Biochemist: The target is the molybdopterin synthase catalytic subunit: MIDNWLREIKENPQSKSAGMILIHNGIVRETSKDGKPVKGMKLSYDAKKLNEIIHDIKTKQGIVDVRVWINEGELKVGDDIMIVLVAGRLRTDVFPALQELVGKIKNEVVNEEEIF

The starting nanobody, numbered sequentially along its chain, is: QVQLVESGGGLVQAGGSLRLSCTASGRTSSIFDMAWFRQAPGKEREFLATVYWDDGDTYYMDSVKGRFTISRDKGKNTVYLQMDSLKPEDTAVYYCTAGTRETISAGYWGQGTQVTVSS

This is the structural model for those sequences.
């Protein structure tokens, strides 16, 4: 998945202004944010809400491409939760865009139910 | 992959209308949505509208709501943008894009079609 996305972006003439690609790969930790042991996670998401957020991120200065995959279903420790890619002109464009996108995904798009 | 070809751009007087088309080919069975963006000289890209492929649901930005209409023809794998009451500030290159169920916003873009609205 990631290798295919990188190839597609680098081969696309519309992406030649990109100077960096940044990737967030969320994975299921063995402990919750509060340190409690975790066995797994049930994950679902709102695809239309995600799409609206992505379209907004694509309009930001210097952003060239945005790609998201969310591993909906029942997950085990070590499984991918999501892969979020932002390609853009400069680091100063891309870092804030990825931070905003991941934050919105976690707060507005996904439902993460940890299994203890 | 999905390939996108836009058409229908041109020169039009203020108050006039244009209809843009964008036809998808390739791996089209997984299309989730198709959308229109535009980019005026010296400005960032602007999202305009999207249509969801299965149910036909639509979403518009306030800047074009009431003047622009997005629609689709699933049989032709084509999305349309009907642009009415055009203003000089609508002058831009218009791009269509497609997302898939596997990769929301797959980053597939057309080459763009120029729309020029004269005063």

Structural biologist: All the structures and binding outcomes here are computed, and none has been measured.

Biochemist: Is D33N, in the binder's CDR1, predicted to weaken or strengthen binding?

Structural biologist: To weaken it greatly. D33 hydrogen-bonds to the target's N51 and H55, whereas the mutant has no reliable binding mode. Asparagine is nearly the same size, so the charge or paired acceptor oxygens of aspartate probably matter.

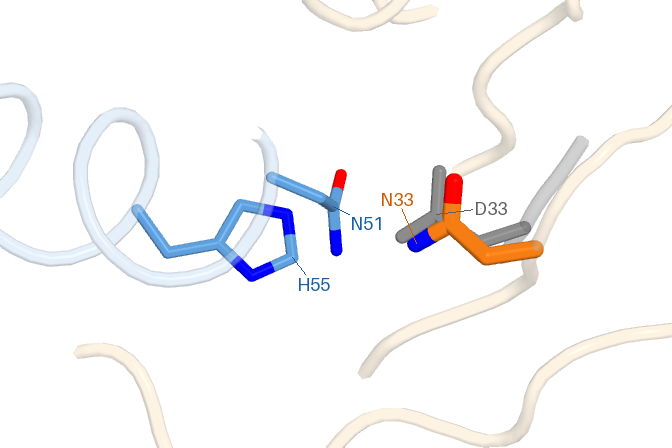
D33N beside the target's N51 and H55, with the old side chain gray, the new one orange and target residues blue. Each close-up shows one of several predicted models, with close polar atoms joined by dashes; the text goes by what most predictions agree on, which may be fewer bonds.

Biochemist: Is F32L, next door, likely to strengthen binding?

Structural biologist: No, it probably weakens it sharply. F32 rests against the target's helical residues A47, K48 and N51, and with leucine the complex becomes uncertain. A greasy side chain may not suffice without the broad, flat ring.

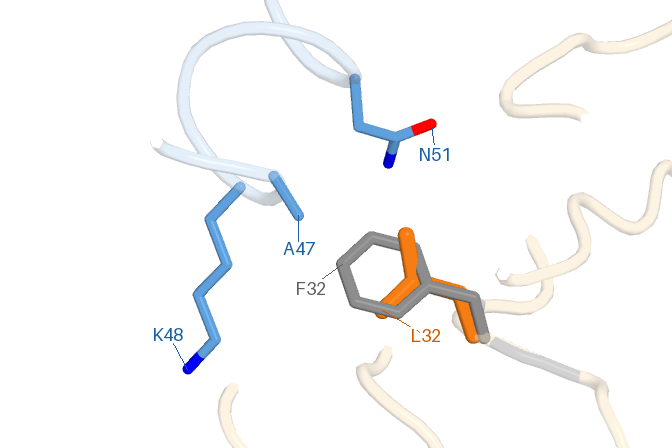
F32L with the target's A47, K48 and N51.

Biochemist: Does the D33T mutant retain less affinity than the parent sequence?

Structural biologist: Yes, far less is predicted, and no convincing complex forms. Threonine is neutral and branches close to the backbone, so it probably cannot reproduce aspartate's bonds to the target's N51 and H55.

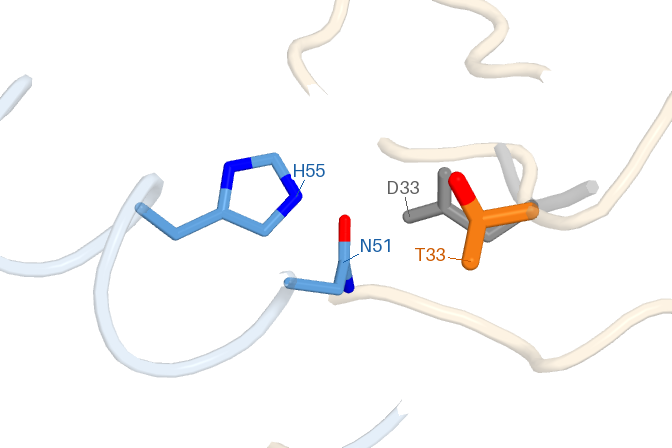
D33T with the target's N51 and H55.

Biochemist: What's the likely effect of Y52F, in CDR2?

Structural biologist: Likely a loss in binding. The ring still lies against the target's K48 and N51, but the hydrogen bond to N51 goes with the hydroxyl, a plausible cause. Elsewhere, binder R45 gains a bond to the target's V64 backbone and binder T50 meets H55, while binder W109 leaves K58.

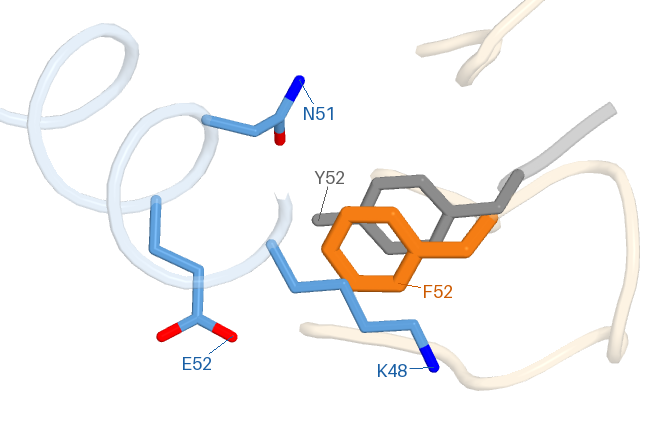
Y52F with the target's K48, N51 and E52.

Biochemist: Does F32N hurt binding?

Structural biologist: Yes, badly, by prediction. The nanobody no longer docks convincingly. A small polar amide presumably cannot cover the target's A47, K48 and N51 as the ring does.

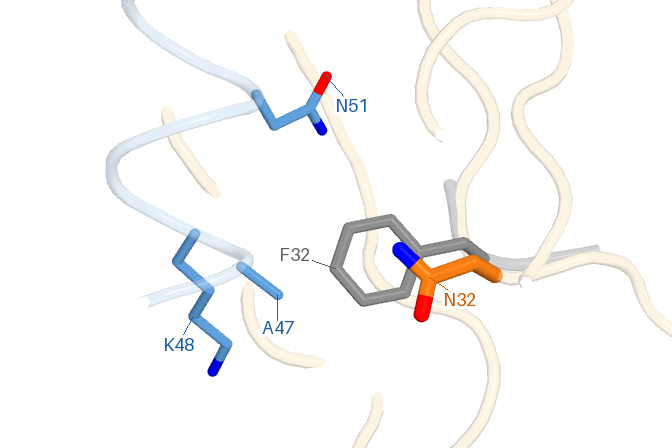
F32N with the target's A47, K48 and N51.

Biochemist: Should F32K weaken or strengthen binding?

Structural biologist: It should weaken it severely, leaving no dependable complex. Lysine removes the ring and brings positive charge near the target's K48. Since neutral replacements fare poorly too, the missing ring is the simpler explanation.

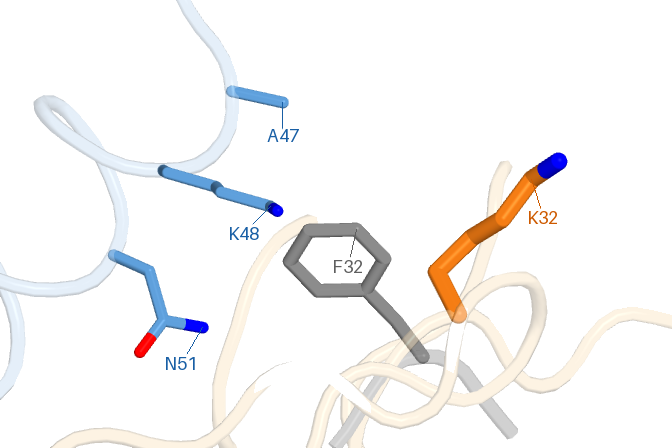
F32K with the target's A47, K48 and N51.

Biochemist: Is T50F, in CDR2, likely to strengthen binding?

Structural biologist: No, it probably weakens it a great deal. T50 only grazes the target's N51 and H55, and the mutant's placement is unresolved. A bulky ring may crowd the target residues that binder D33 holds.

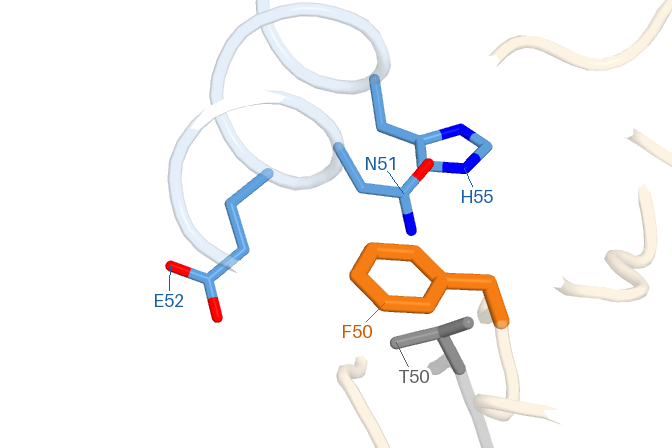
T50F with the target's N51, E52 and H55.

Biochemist: Does a mutant with both Y52K and the CDR3 change S105P retain less affinity?

Structural biologist: Yes, much less is expected. In the parent sequence, Y52 contacts the target's K48 and N51, while S105 touches I54 and hydrogen-bonds to the V66 backbone. The mutant has no credible fit. Lysine removes a ring and proline constrains the loop, but their effects cannot be separated.

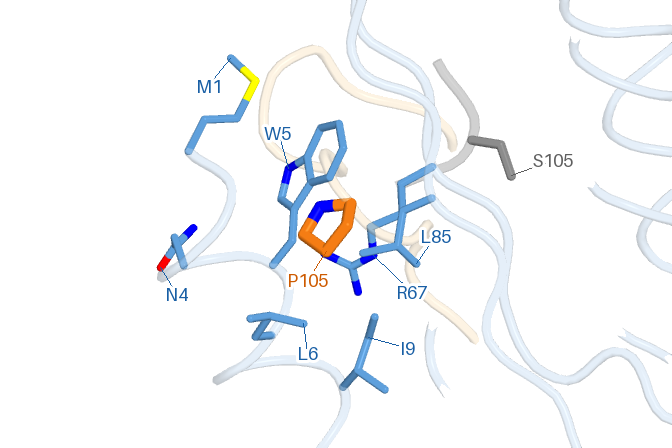
S105P, with the mutant laid onto the earlier design's pose, near the target's W5 and R67.

Biochemist: What's the likely effect of A106W, in CDR3?

Structural biologist: Likely a large loss. A106 has no consistent contact with the target, yet tryptophan leaves the whole docking in doubt. Its rigid double ring may be too big for the space.

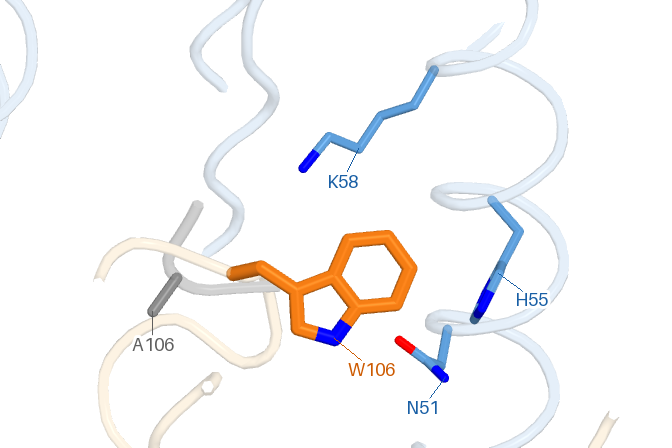
A106W with the target's N51, H55 and K58.

Biochemist: Does A106V hurt binding?

Structural biologist: No, predicted binding is essentially unchanged. Unlike alanine, valine reaches the target's H55 and K58, and its backbone hydrogen-bonds to K58. New contacts need not bring a net gain, and the parent sequence stays.

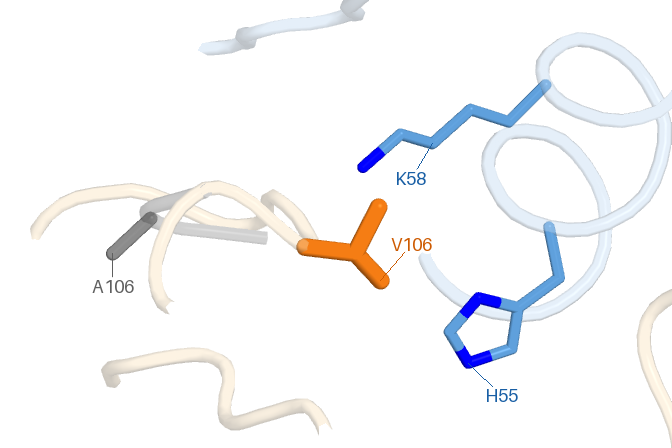
A106V, with the old binder laid onto the new pose, beside the target's H55 and K58.

Biochemist: Is A106L expected to weaken or strengthen binding?

Structural biologist: To strengthen it, so this mutant becomes the parent sequence. Leucine also nestles against the target's H55 and K58, with a backbone hydrogen bond to K58. Valine has the same partners, so those alone don't explain the gain. Perhaps leucine's extra reach fits better while avoiding tryptophan's bulk.

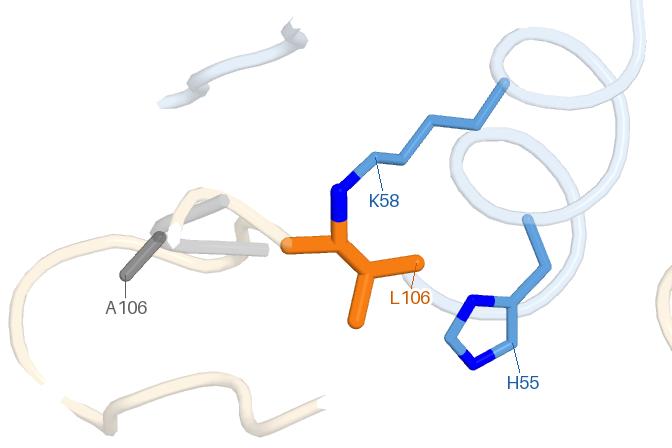
A106L, with the old binder laid onto the new pose, beside the target's H55 and K58.

Biochemist: Is D55R, in CDR2, likely to strengthen binding?

Structural biologist: No, it probably weakens it drastically. Binder D55 forms a salt bridge with the target's K48, and the mutant finds no trustworthy position. Reversing the charge plausibly turns attraction into repulsion.

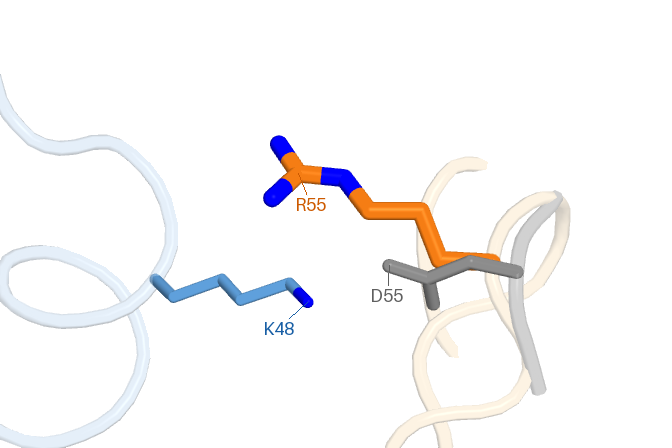
D55R, with the mutant laid onto the earlier design's pose, beside the target's K48.

Biochemist: Does combining D33V with I104Y, in CDR3, leave less affinity?

Structural biologist: Yes, far less in the prediction. D33 bonds to the target's N51 and H55, while I104 sits against L50 and N51 and pairs backbone to backbone with V68. No clear complex survives. Losing aspartate could be enough, given its other replacements, so tyrosine's own effect is unknown.

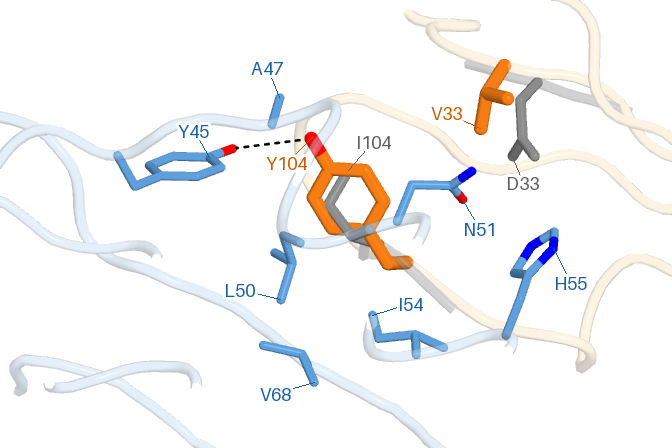
I104Y and D33V, with target residues including L50, N51, H55 and V68.

Biochemist: What's the likely effect of S105G?

Structural biologist: Likely a gain, and it joins A106L in the parent sequence. Serine, which by now leans on the target's R67, gives way to a glycine whose backbone hydrogen-bonds to K58. Binder Y52 also gains a bond to the target's E52, while binder F37, R45 and W109 lose contacts with T59, the I63 backbone and K58, respectively. Glycine's flexibility may let the loop settle more comfortably.

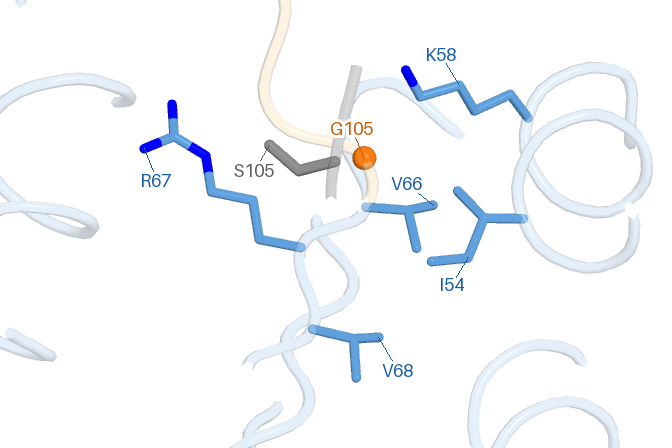
S105G with the target's I54, K58, V66, R67 and V68.

Biochemist: Does Y52Q hurt binding?

Structural biologist: Yes, the predicted loss is large. Y52 now lies on the target's K48 and N51 and hydrogen-bonds to N51, E52 and the K48 backbone. With glutamine, the docking is unreliable. Together with the milder loss for phenylalanine, this suggests that both ring and hydroxyl contribute.

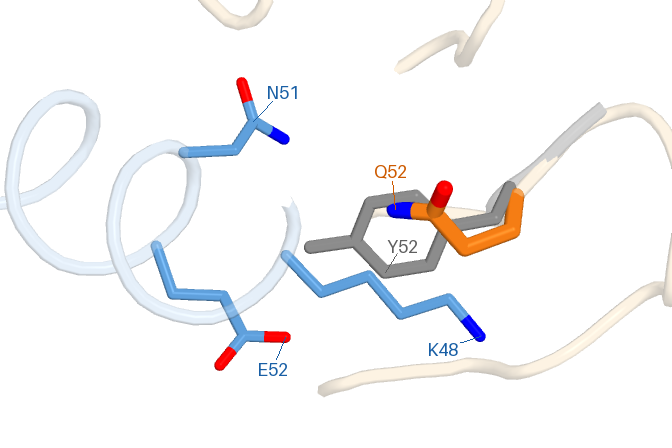
Y52Q, with the mutant laid onto the earlier design's pose, beside the target's K48, N51 and E52.

Biochemist: Should D33Y with G105M weaken or strengthen binding?

Structural biologist: It should weaken it heavily. In the parent sequence, D33 bonds to the target's N51 and H55, and the G105 backbone to K58, but the mutant has no settled binding mode. Both changes add bulk and one removes the aspartate, so neither can be blamed alone.

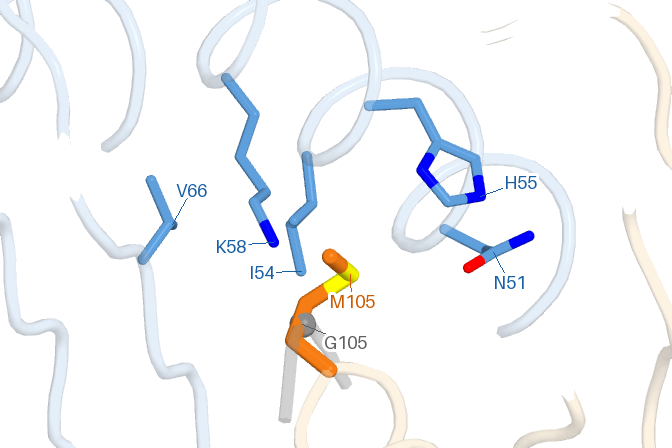
G105M with the target's N51, I54, H55, K58 and V66.

Biochemist: Is S30R in CDR1, together with G107D in CDR3, likely to strengthen binding?

Structural biologist: Yes, likely, and both changes are kept. Position 30 has no lasting target contact as serine or arginine. G107 has none either, but D107 forms a salt bridge with the target's K58, while binder F37 loses its contact with that lysine. The charge pair is a plausible source of the gain, though neither change is tested alone.

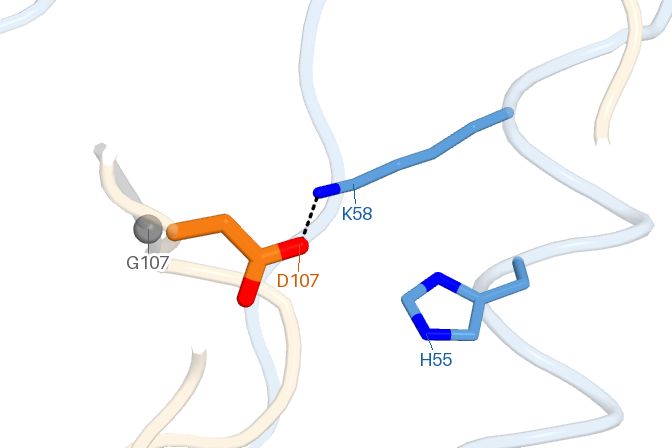
G107D with the target's H55 and K58.

Biochemist: Which design comes out best overall?

Structural biologist: The one carrying S30R, S105G, A106L and G107D, with a confidently modelled interface and far better predicted binding than the start: QVQLVESGGGLVQAGGSLRLSCTASGRTSRIFDMAWFRQAPGKEREFLATVYWDDGDTYYMDSVKGRFTISRDKGKNTVYLQMDSLKPEDTAVYYCTAGTRETIGLDYWGQGTQVTVSS

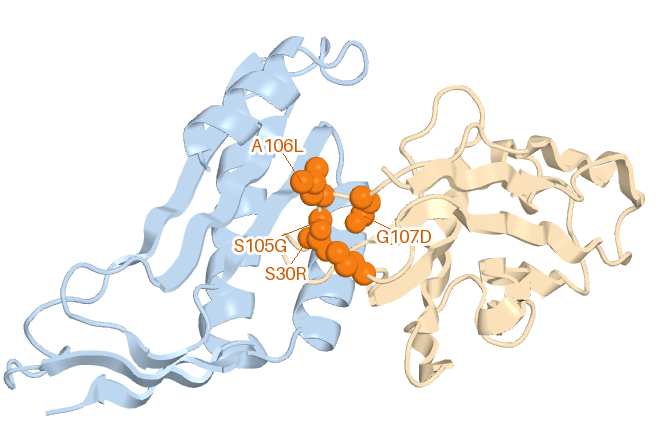
The whole final complex, with the target pale blue, the binder pale orange and side chains that differ from the start as orange spheres.

Biochemist: So what does this target want from a binder?

Structural biologist: The predictions favor a close fit along the target's helical face from A47 to K58. The binder needs an aromatic F32 over A47, K48 and N51, an aspartate at 33 bonding to N51 and H55, and a tyrosine at 52 supplying both ring and hydroxyl around K48, N51 and E52. Acidic side chains suit the target's lysines, with binder D55 and D57 at K48 and D107 at K58.

In CDR3, hydrophobic I104 covers the target's A47, L50, N51 and I54 and pairs with the V68 strand, though it is never changed alone. Glycine is favored at 105 and leucine at 106, which in the final model rests on the target's R67 instead of H55 and K58.

The predictions argue against replacing binder F32, D33 or Y52, putting positive charge at 55, or forcing large rings into 50 or 106.